User: What are the target and the starting antibody?

The target, a DUF1902 domain-containing protein: MKPVQFLLRGYAEHKDGVWQAFCIDLCLAVQGESREEVIRKLHEQTYDYLKDIFEGEDYPYAAQLLARKAPLVQRLKYHYLAYREQVSRLRDVFTFKDAMPLKLA

The starting Fv: VH: EVQLQQSGPELVKPGASVKISCKASGYTSTVKNMHWVKQSHGKSLEWVGYTYGSRGNTGYNQKFKSKATLTLDNSSRTAYMELRSLTSEDSAVYYCVRFEFAGLGFTLMYWGQGTTLTVSS VL: DIKMTQSPSSMYASLGERVTITCKASQGIYDLLSWFQQKPGKSPKTLIYRTSNLADGVPSRFSGSGSGQDYSLTISSLEYEDMGIYYCLQAGSLPQTFGAGTKLELK

Modelled complex:
């Protein structure tokens, strides 16, 4: 039996002296001081969000919360940035697509 | 439903520290997130920062990063904001605020009643 | 930091009048804008989230619209209980920032 996984897709960007990262499939965002910190924080926030849905008090709202996508402009920005990265390396912005294992009870 | 009860008014001297509490009720589980907002002069609102999740991740407005320490005690369902090195500029009403659901960038749905902090000599 | 320019700073309006309050962001905020109402001596109350979504328990006479940098709150027919100060909040970039507020007074 394979574990359930969530595909964490999004982008991070450095603006005004701080990193921000966004999940495009859930409307989640975090702030950090480095590329590594902001991604770690987004993974942790996303894990807690999904855990509250599947194993916590938010289970009755699962359909609503799992359909809560980022604004269309941010989703389009993700695809544009992913395309740009195929052509060149970007210093102040990057995309990510990471598998997250979920523990289901 | 969800209610946020903050600690009472504080009158403190310059240079001191204060710890404001915010207890959540109406849930059977942990406090998921808590944001803090400063209201100066009864009108000007400023976002201070937040705590989120089981690991107590924080994010701060840089303006408040050296002033405030935000913590979350899930066992007591209480969030805390400690303000240090107080000056008269820190006199304000401070609110704890919670999103209806987890996630940043959404509505600040449930507001505490506010805690008045007065810093005077 | 994203500056939120809220207009007007204060206004007078008559009962039944249509009222519009605006907020302009210094850059795009991805429609992540909320509106709040605060009455004297009370905590703020959320009216609108994500530009146009009405919070539970808020009368349908309130509506929100906008995109990009320009957003508005409209009260279709002003009632006495609508007096107070209105704020916008952007959450498209951290730190989240508020508008300076609009005081709505009975004419």
């Amino acid at each position: 039996m394979k574990p359930v996984q969530f595909l964490l897709r999004g982008y991070a960007e450095h603006k005004d002296g701080v990193w921000q990262a966004f999940c495009i499939d859930l409307c989640l965002a975090v702030q950090g001081e480095s590329r590594e910190e902001v991604i770690r924080k987004l993974h942790e926030q996303t894990y807690d969000y999904l855990k509250d849905i599947f194993e916590g008090e938010d289970y009755p709202y699962a359909a609503q919360l799992l359909a809560r996508k980022a604004p269309l402009v941010q989703r389009l920005k993700y695809h544009y940035l992913a395309y740009r990265e195929q052509v060149s390396r970007l210093r102040d912005v990057f995309t990510f697509k990471d598998a997250m294992p979920l523990k289901l009870a | 439903e969800v209610q946020l009860q903050q600690s009472g008014p504080e009158l403190v001297k310059p240079g001191a520290s204060v710890k404001i509490s915010c207890k959540a009720s109406g849930y059977t589980s942990t406090v998921k997130n808590m944001h803090w907002v400063k209201q100066s002069h009864g009108k000007s609102l400023e976002w201070v920062g937040y705590t989120y999740g089981s690991r107590g991740n924080t994010g701060y407005n840089q303006k408040f990063k050296s002033k405030a320490t935000l913590t979350l005690d899930n066992s007591s369902r209480t969030a805390y904001m400690e303000l240090r090195s107080l000056t008269s500029e820190d006199s304000a009403v401070y609110y704890c605020v919670r999103f209806e659901f987890a996630g940043l960038g959404f509505t600040l749905m449930y507001w505490g009643q506010g805690t008045t902090l007065t810093v005077s000599s | 930091d994203i500056k939120m320019t809220q207009s007007p700073s204060s206004m007078y309006a008559s009962l039944g009048e249509r009222v519009t309050i605006t907020c302009k962001a210094s850059q795009g905020i991805y429609d992540l804008l909320s509106w709040f109402q605060q009455k004297p001596g009370k905590s703020p109350k959320t009216l609108i989230y994500r530009t146009s979504n009405l919070a539970d328990g808020v009368p349908s006479r309130f509506s929100g619209s906008g995109s990009g940098q320009d957003y508005s709150l409209t009260i279709s027919s002003l009632e006495y209980e609508d007096m107070g100060i209105y704020y916008c909040l952007q959450a498209g970039s951290l730190p989240q920032t508020f508008g300076a507020g609009t005081k709505l007074e009975l004419k």

Reply: The Fv sits across target helices bearing Lys41, Gln45 and Asp48, strands bearing Gln20 and Ala29 to Gln31, and a loop around Pro71. H: and L: mark the antibody's heavy and light chains, each numbered sequentially; unprefixed residues are the target's. However plausible, all structures and binding effects here are computed, not measured.

User: What happens with H:Tyr52 to Thr, H:Phe101 to Leu and L:Arg50 to Gln?

Reply: This mutant is expected to hurt. H:Tyr52 packs against Gln45 and Asp48 and hydrogen-bonds to the Gln45 backbone, whereas the short threonine only grazes Gln45. H:Leu101 trades Tyr61 and Leu65 for Arg68. Losing two aromatic surfaces may be the cost.

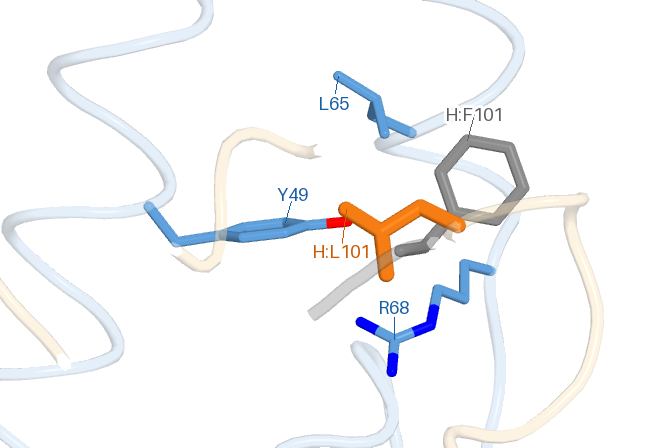
H:Phe101 to Leu near Tyr49, Leu65 and Arg68, with the old binder overlaid on the new pose, old side chain gray, new orange and target blue. Only one of the repeated predictions is pictured each time, with dashes for its possible hydrogen bonds; the description keeps to bonds found in a majority of the models.

User: And H:Tyr27 to Leu, L:Tyr30 to Ile and L:Arg50 to Lys?

Reply: They are computed to be unfavorable, with no reliable pose. H:Tyr27 normally rests on Glu57, while L:Tyr30 covers Pro71, Val73 and Gln74 and hydrogen-bonds to Lys77. Isoleucine cannot make that side-chain bond.

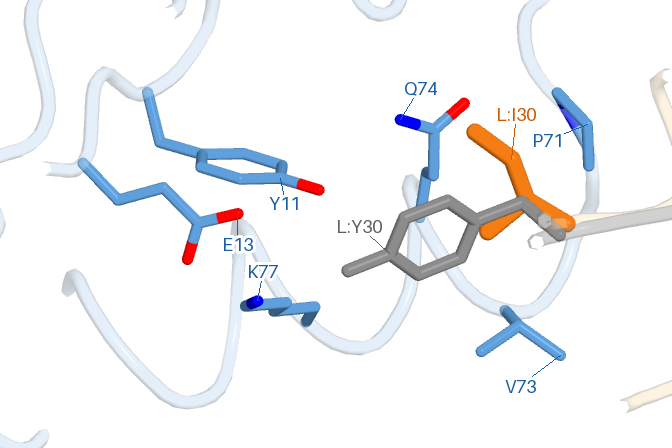
L:Tyr30 to Ile, overlaid on the earlier pose near Pro71, Val73 and Lys77.

User: How about H:Lys32 to Val, H:Ser54 to Thr and L:Tyr30 to Arg?

Reply: Expect these to hurt badly. The placement is uncertain, but valine cannot keep H:Lys32's salt bridge to Asp58, and L:Arg30 would bring positive charge near Lys77.

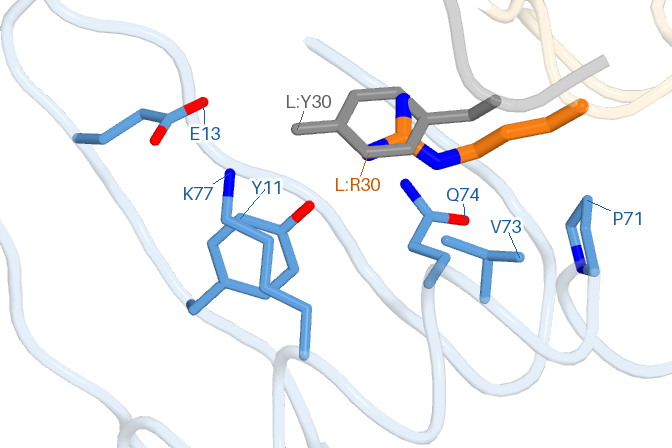
L:Tyr30 to Arg near Pro71, Gln74 and Lys77.

User: What of H:Leu104 to Asn, L:Ala91 to Leu and L:Leu94 to Phe?

Reply: The trio is expected to help greatly and becomes the running best. In the third light-chain loop, L:Phe94 keeps the backbone hydrogen bond to Gln20 and extends its packing from Val30 and Gln31 to Gln20 and Ala29. H:Asn104 gives up Ala29, and L:Leu91 makes no lasting contact. Elsewhere, hydrogen bonds form to Gln31, Arg68 and Lys15. A broad ring plausibly suits these strands, though its share is not isolated.

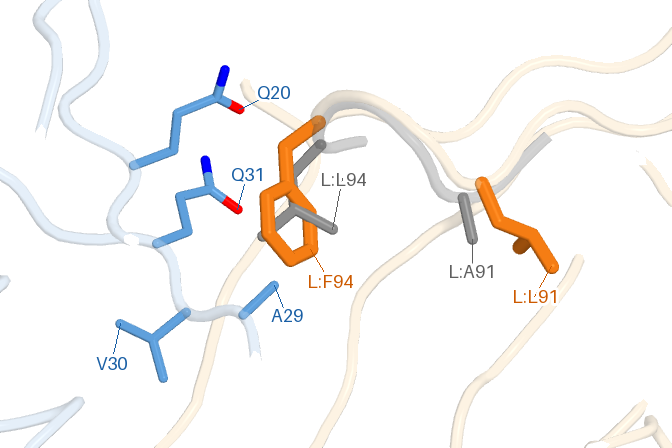
L:Leu94 to Phe and L:Ala91 to Leu near Gln20, Ala29, Val30 and Gln31.

User: From there, H:Tyr52 to Phe, H:Asn57 to Gln and L:Gly92 to Ala?

Reply: This is computed to be favorable, and all three carry into the running best. In the second heavy-chain loop, H:Phe52 still packs on Gln45. H:Gln57 swaps a hydrogen bond to Glu44 for bonds to Gln45 and the Lys41 backbone, perhaps through its longer reach. L:Ala92 only brushes Phe22, and H:Ser54 loses its bonds to Asp48.

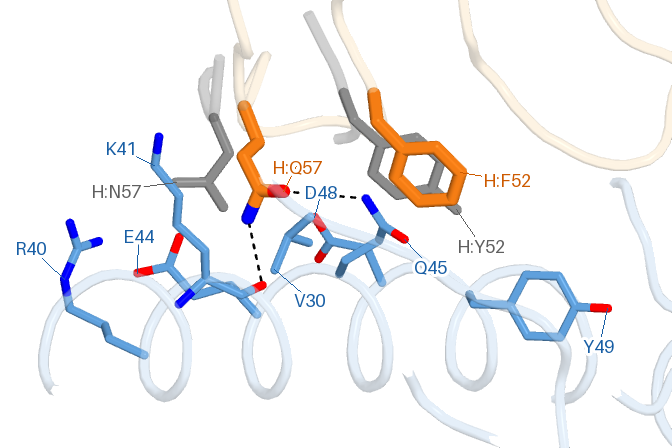
H:Asn57 to Gln and H:Tyr52 to Phe near Lys41, Glu44 and Gln45.

User: What about H:Gln57 to Thr, H:Thr58 to Trp and L:Arg50 to Glu?

Reply: Together they are expected to hurt. H:Thr57 seems too short to keep glutamine's hydrogen bonds, and L:Glu50 loses the packing on Pro71. H:Trp58 retains the bond to Lys41, which uses its backbone.

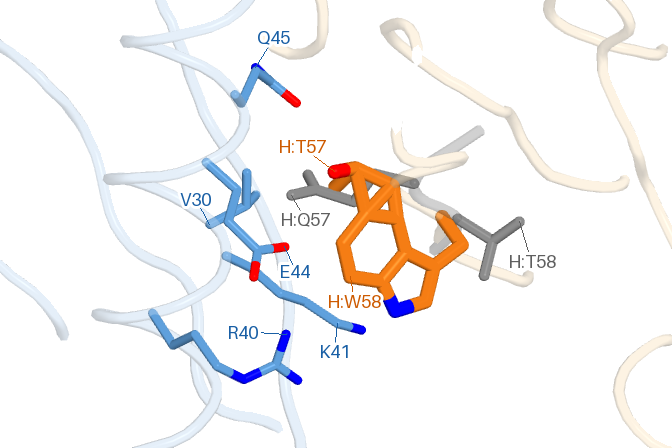
H:Gln57 to Thr and H:Thr58 to Trp near Lys41, Glu44 and Gln45.

User: Suppose H:Arg55 to Lys, H:Gln57 to Met and L:Leu32 to Asn?

Reply: The result is computed to be strongly unfavorable, with no dependable pose. H:Arg55 normally contacts Glu44 and pairs with Asp48. Methionine lacks H:Gln57's hydrogen-bonding amide, and asparagine puts a polar group where L:Leu32 meets Pro71.

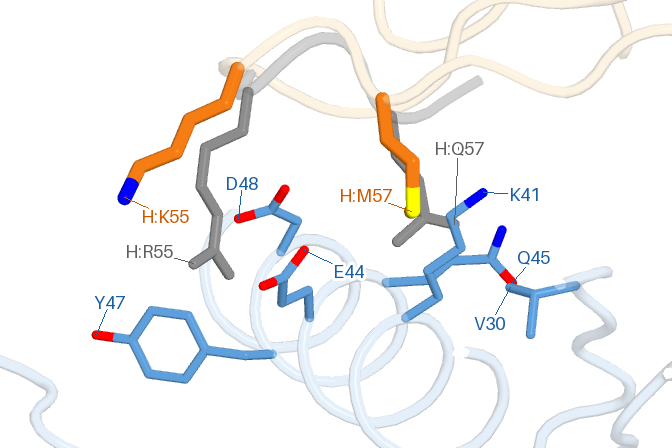
H:Gln57 to Met and H:Arg55 to Lys near Lys41, Gln45 and Asp48.

User: And H:Gly59 to Tyr, H:Thr107 to Ser and L:Ser93 to Phe?

Reply: These are expected to hurt considerably, and the pose is unresolved. Phenylalanine removes the hydroxyl linking L:Ser93 to Gln20, while H:Tyr59 might crowd Gln31. Whether serine keeps H:Thr107's bond to Arg68 is unclear.

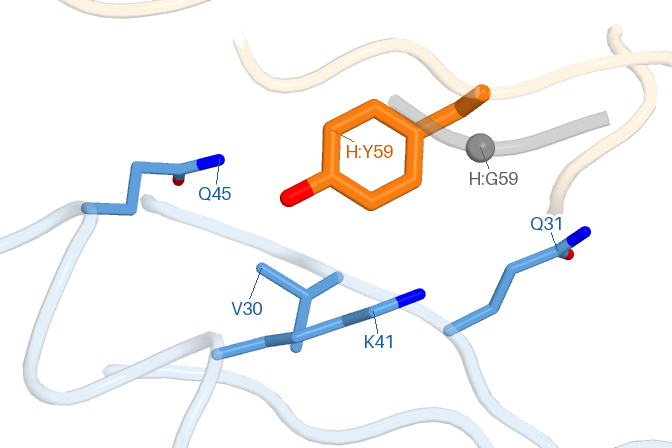
H:Gly59 to Tyr near Val30 and Gln31.

User: How do H:Tyr50 to Trp, H:Ala102 to Ser and L:Arg50 to Phe fare?

Reply: They are computed to be unfavorable. The mutated sites explain little: both heavy-chain contacts stay marginal, and L:Phe50 still packs on Pro71. Elsewhere, H:Gln57 loses its bond to Gln45, and H:Val31 its bond to Asp58.

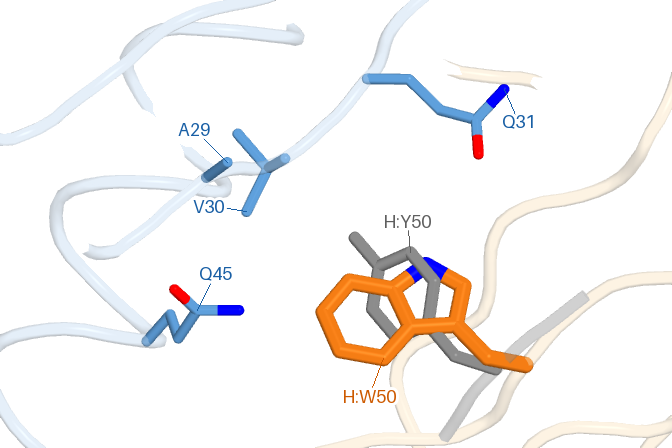
H:Tyr50 to Trp near Ala29, Gln31 and Gln45.

User: What about H:Tyr27 to Met, H:Phe52 to Ile and H:Thr58 to Gly?

Reply: This mutant is expected to hurt severely and has no trustworthy pose. H:Tyr27 has no stable contact left to lose. Isoleucine removes the flat ring against Gln45, and glycine may loosen the backbone that bonds to Lys41.

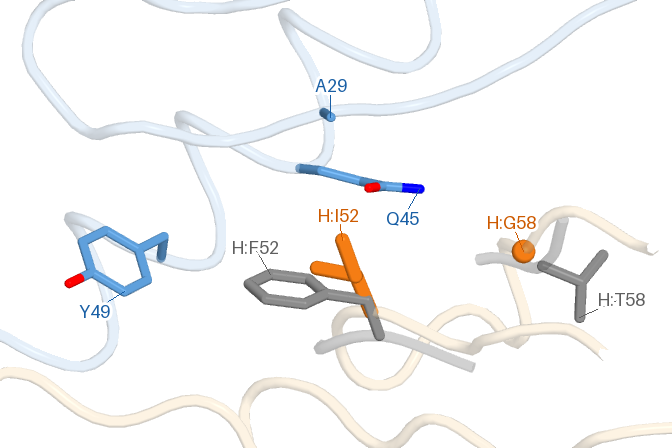
H:Phe52 to Ile and H:Thr58 to Gly near Gln45 and Tyr49.

User: And H:Ser29 to Ile, H:Phe52 to Asp and L:Tyr30 to Trp?

Reply: The combination is computed to be unfavorable. H:Ile29 gains packing on Tyr61 and Leu65, and H:Asp52 hydrogen-bonds to Gln45, but H:Gln57 loses its own bond there. L:Trp30 keeps tyrosine's packing without the Lys77 bond. The new contacts apparently do not compensate.

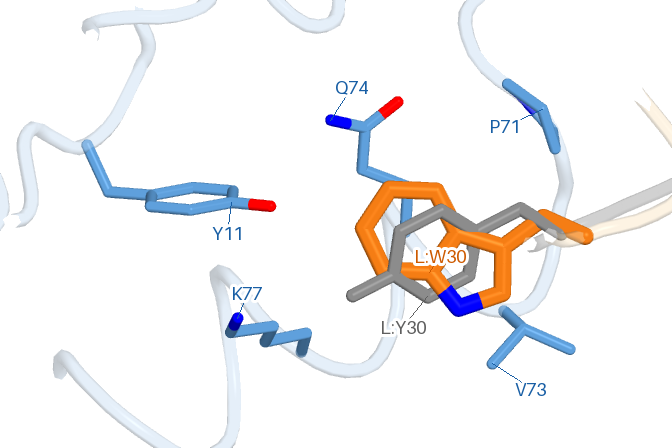
L:Tyr30 to Trp near Pro71, Val73, Gln74 and Lys77.

User: What follows from H:Phe52 to Leu, H:Gln57 to Tyr and L:Tyr30 to His?

Reply: They are expected to hurt a great deal. With no credible pose, causes are speculative: both residues that meet Gln45 change shape, and histidine offers the Pro71 patch a smaller, more polar ring.

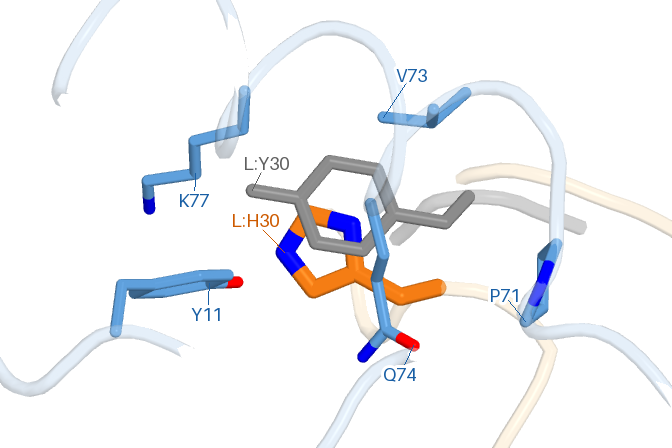
L:Tyr30 to His near Pro71, Val73 and Gln74.

User: How about H:Ser54 to Ile, L:Tyr30 to Gln and L:Arg50 to Gly?

Reply: This set is computed to be unfavorable. L:Gln30 hydrogen-bonds to Gln74 but loses Pro71 and Lys77, and L:Gly50 also leaves Pro71. Uncovering that nonpolar ring is a likely cost. H:Ile54, like serine, hardly reaches Asp48.

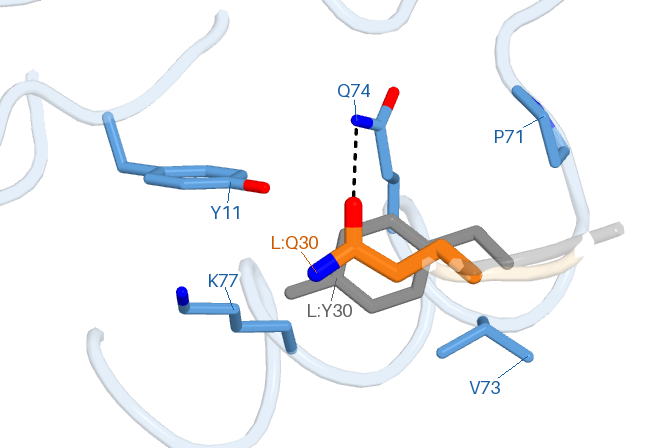
L:Tyr30 to Gln near Pro71, Val73 and Gln74.

User: And H:Tyr50 to Glu, H:Phe101 to Met and L:Leu32 to Gln?

Reply: Expect them to hurt heavily; no pose is convincing. Flexible methionine may replace H:Phe101 poorly against Tyr49, Leu65 and Arg68. H:Glu50 could bury a charge near Ala29, and L:Gln32 makes a Pro71 contact polar.

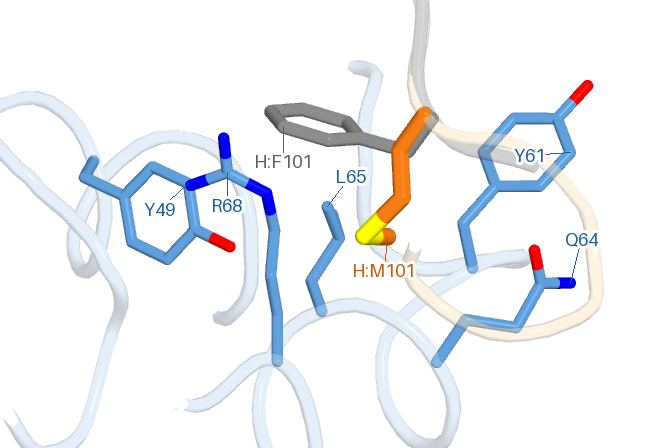
H:Phe101 to Met, overlaid on the earlier pose near Tyr49, Leu65 and Arg68.

User: What do H:Arg55 to Lys, H:Ala102 to Val and L:Gln96 to Arg do?

Reply: They are expected to help, and this mutant becomes the running best. H:Lys55 gives up arginine's contacts with Glu44 and Asp48, while H:Ser54 regains two hydrogen bonds to Asp48. H:Val102 only skims Gln64 and Leu65, and L:Arg96 skims Ala29, so the contacts do not clearly explain the gain. Lysine's presence here suggests that its earlier companions, H:Met57 and L:Asn32, account for that mutant's loss.

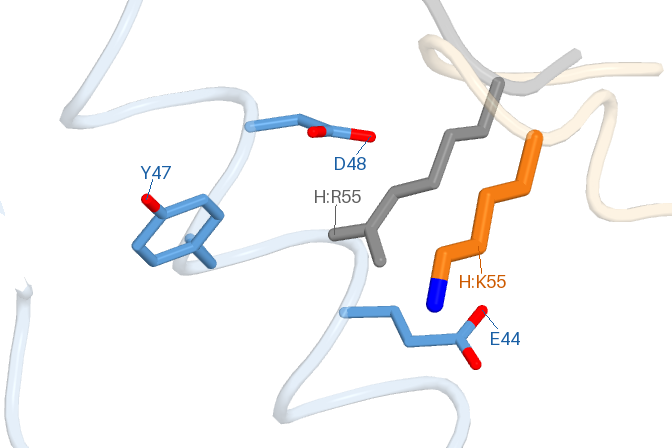
H:Arg55 to Lys near Glu44, Tyr47 and Asp48.

User: What about H:Lys55 to Arg, L:Tyr30 to His and L:Phe94 to Val?

Reply: The change is computed to be highly unfavorable, and the pose shifts. H:Arg55 regains Glu44, but L:His30 leaves the Pro71 patch for Asp16, and L:Val94 loses Gln20 and Ala29 to Gln31. Heavy-chain bonds to Gln31, Lys41 and Gln45 also vanish, suggesting that the two light-chain rings help position the whole Fv.

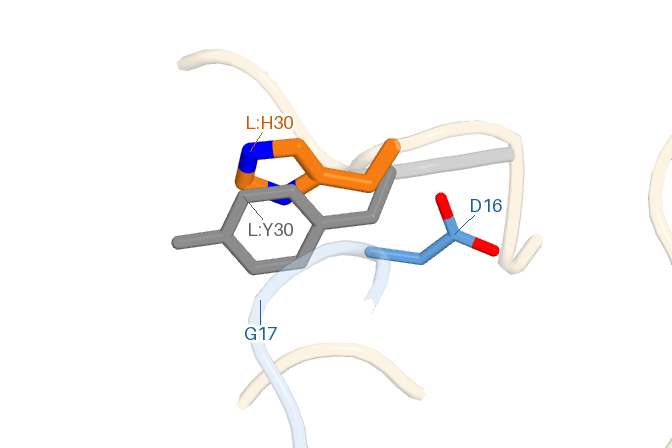
L:Tyr30 to His near Asp16 and Gly17, with the old binder overlaid on the new pose.

User: And H:Thr58 to Trp, H:Gly103 to Val and H:Gly105 to Leu?

Reply: These are expected to hurt. H:Trp58 again keeps the backbone bond to Lys41, but H:Gln57 loses its bond to Gln45. The bulkier replacements lose the glycines' light touches on Arg68, possibly by restricting the third heavy-chain loop.

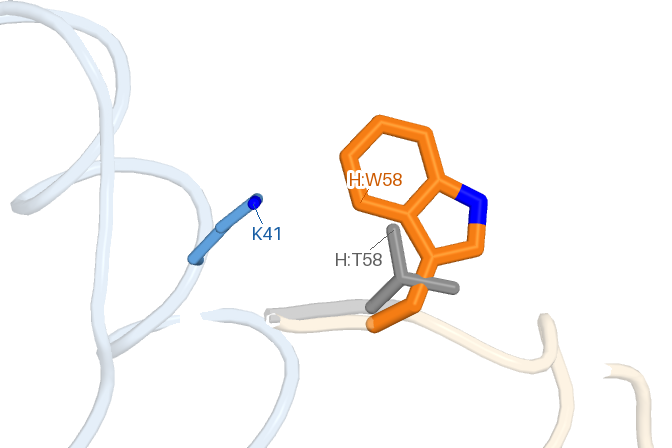
H:Thr58 to Trp near Lys41.

User: Which design is best overall?

Reply: It combines H:Phe52, H:Lys55, H:Gln57, H:Val102, H:Asn104, L:Leu91, L:Ala92, L:Phe94 and L:Arg96. Its modelled interface is confident, and it is computed to be far more favorable than the start.

The final sequences: VH: EVQLQQSGPELVKPGASVKISCKASGYTSTVKNMHWVKQSHGKSLEWVGYTFGSKGQTGYNQKFKSKATLTLDNSSRTAYMELRSLTSEDSAVYYCVRFEFVGNGFTLMYWGQGTTLTVSS VL: DIKMTQSPSSMYASLGERVTITCKASQGIYDLLSWFQQKPGKSPKTLIYRTSNLADGVPSRFSGSGSGQDYSLTISSLEYEDMGIYYCLQLASFPRTFGAGTKLELK

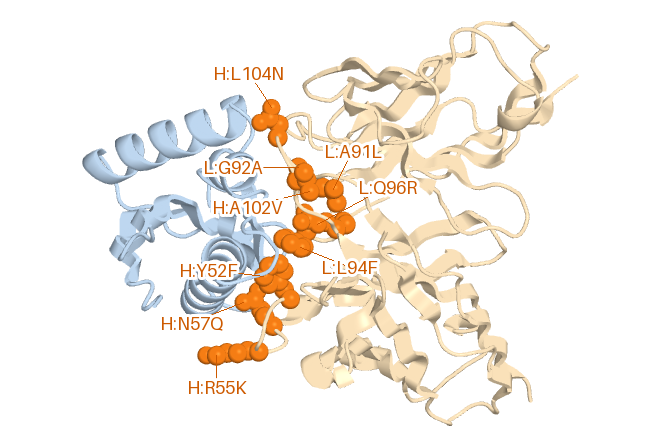
The whole final complex, with the target pale blue, the binder pale orange and side chains differing from the start as orange spheres.

User: What does this target want from a binder?

Reply: The predictions favor aromatic rings at four positions: L:Phe94 over Ala29 to Gln31, H:Phe52 against Gln45, H:Phe101 against Tyr49 and Arg68, and L:Tyr30 over Pro71, Val73 and Gln74. L:Leu32 and L:Arg50 complete the packing on Pro71.

Around these, they favor polar partners: H:Gln57 for Lys41 and Gln45, small hydroxyls at H:Ser54 for Asp48 and L:Ser93 for Gln20, and lysines at H:32 and H:65 for Glu57 and Glu33.

They disfavor replacing those rings, uncovering Pro71, losing the amide at H:57, and adding bulk at H:58 or the glycines H:59, H:103 and H:105. Because the mutations come in threes, these preferences remain inferences about individual positions.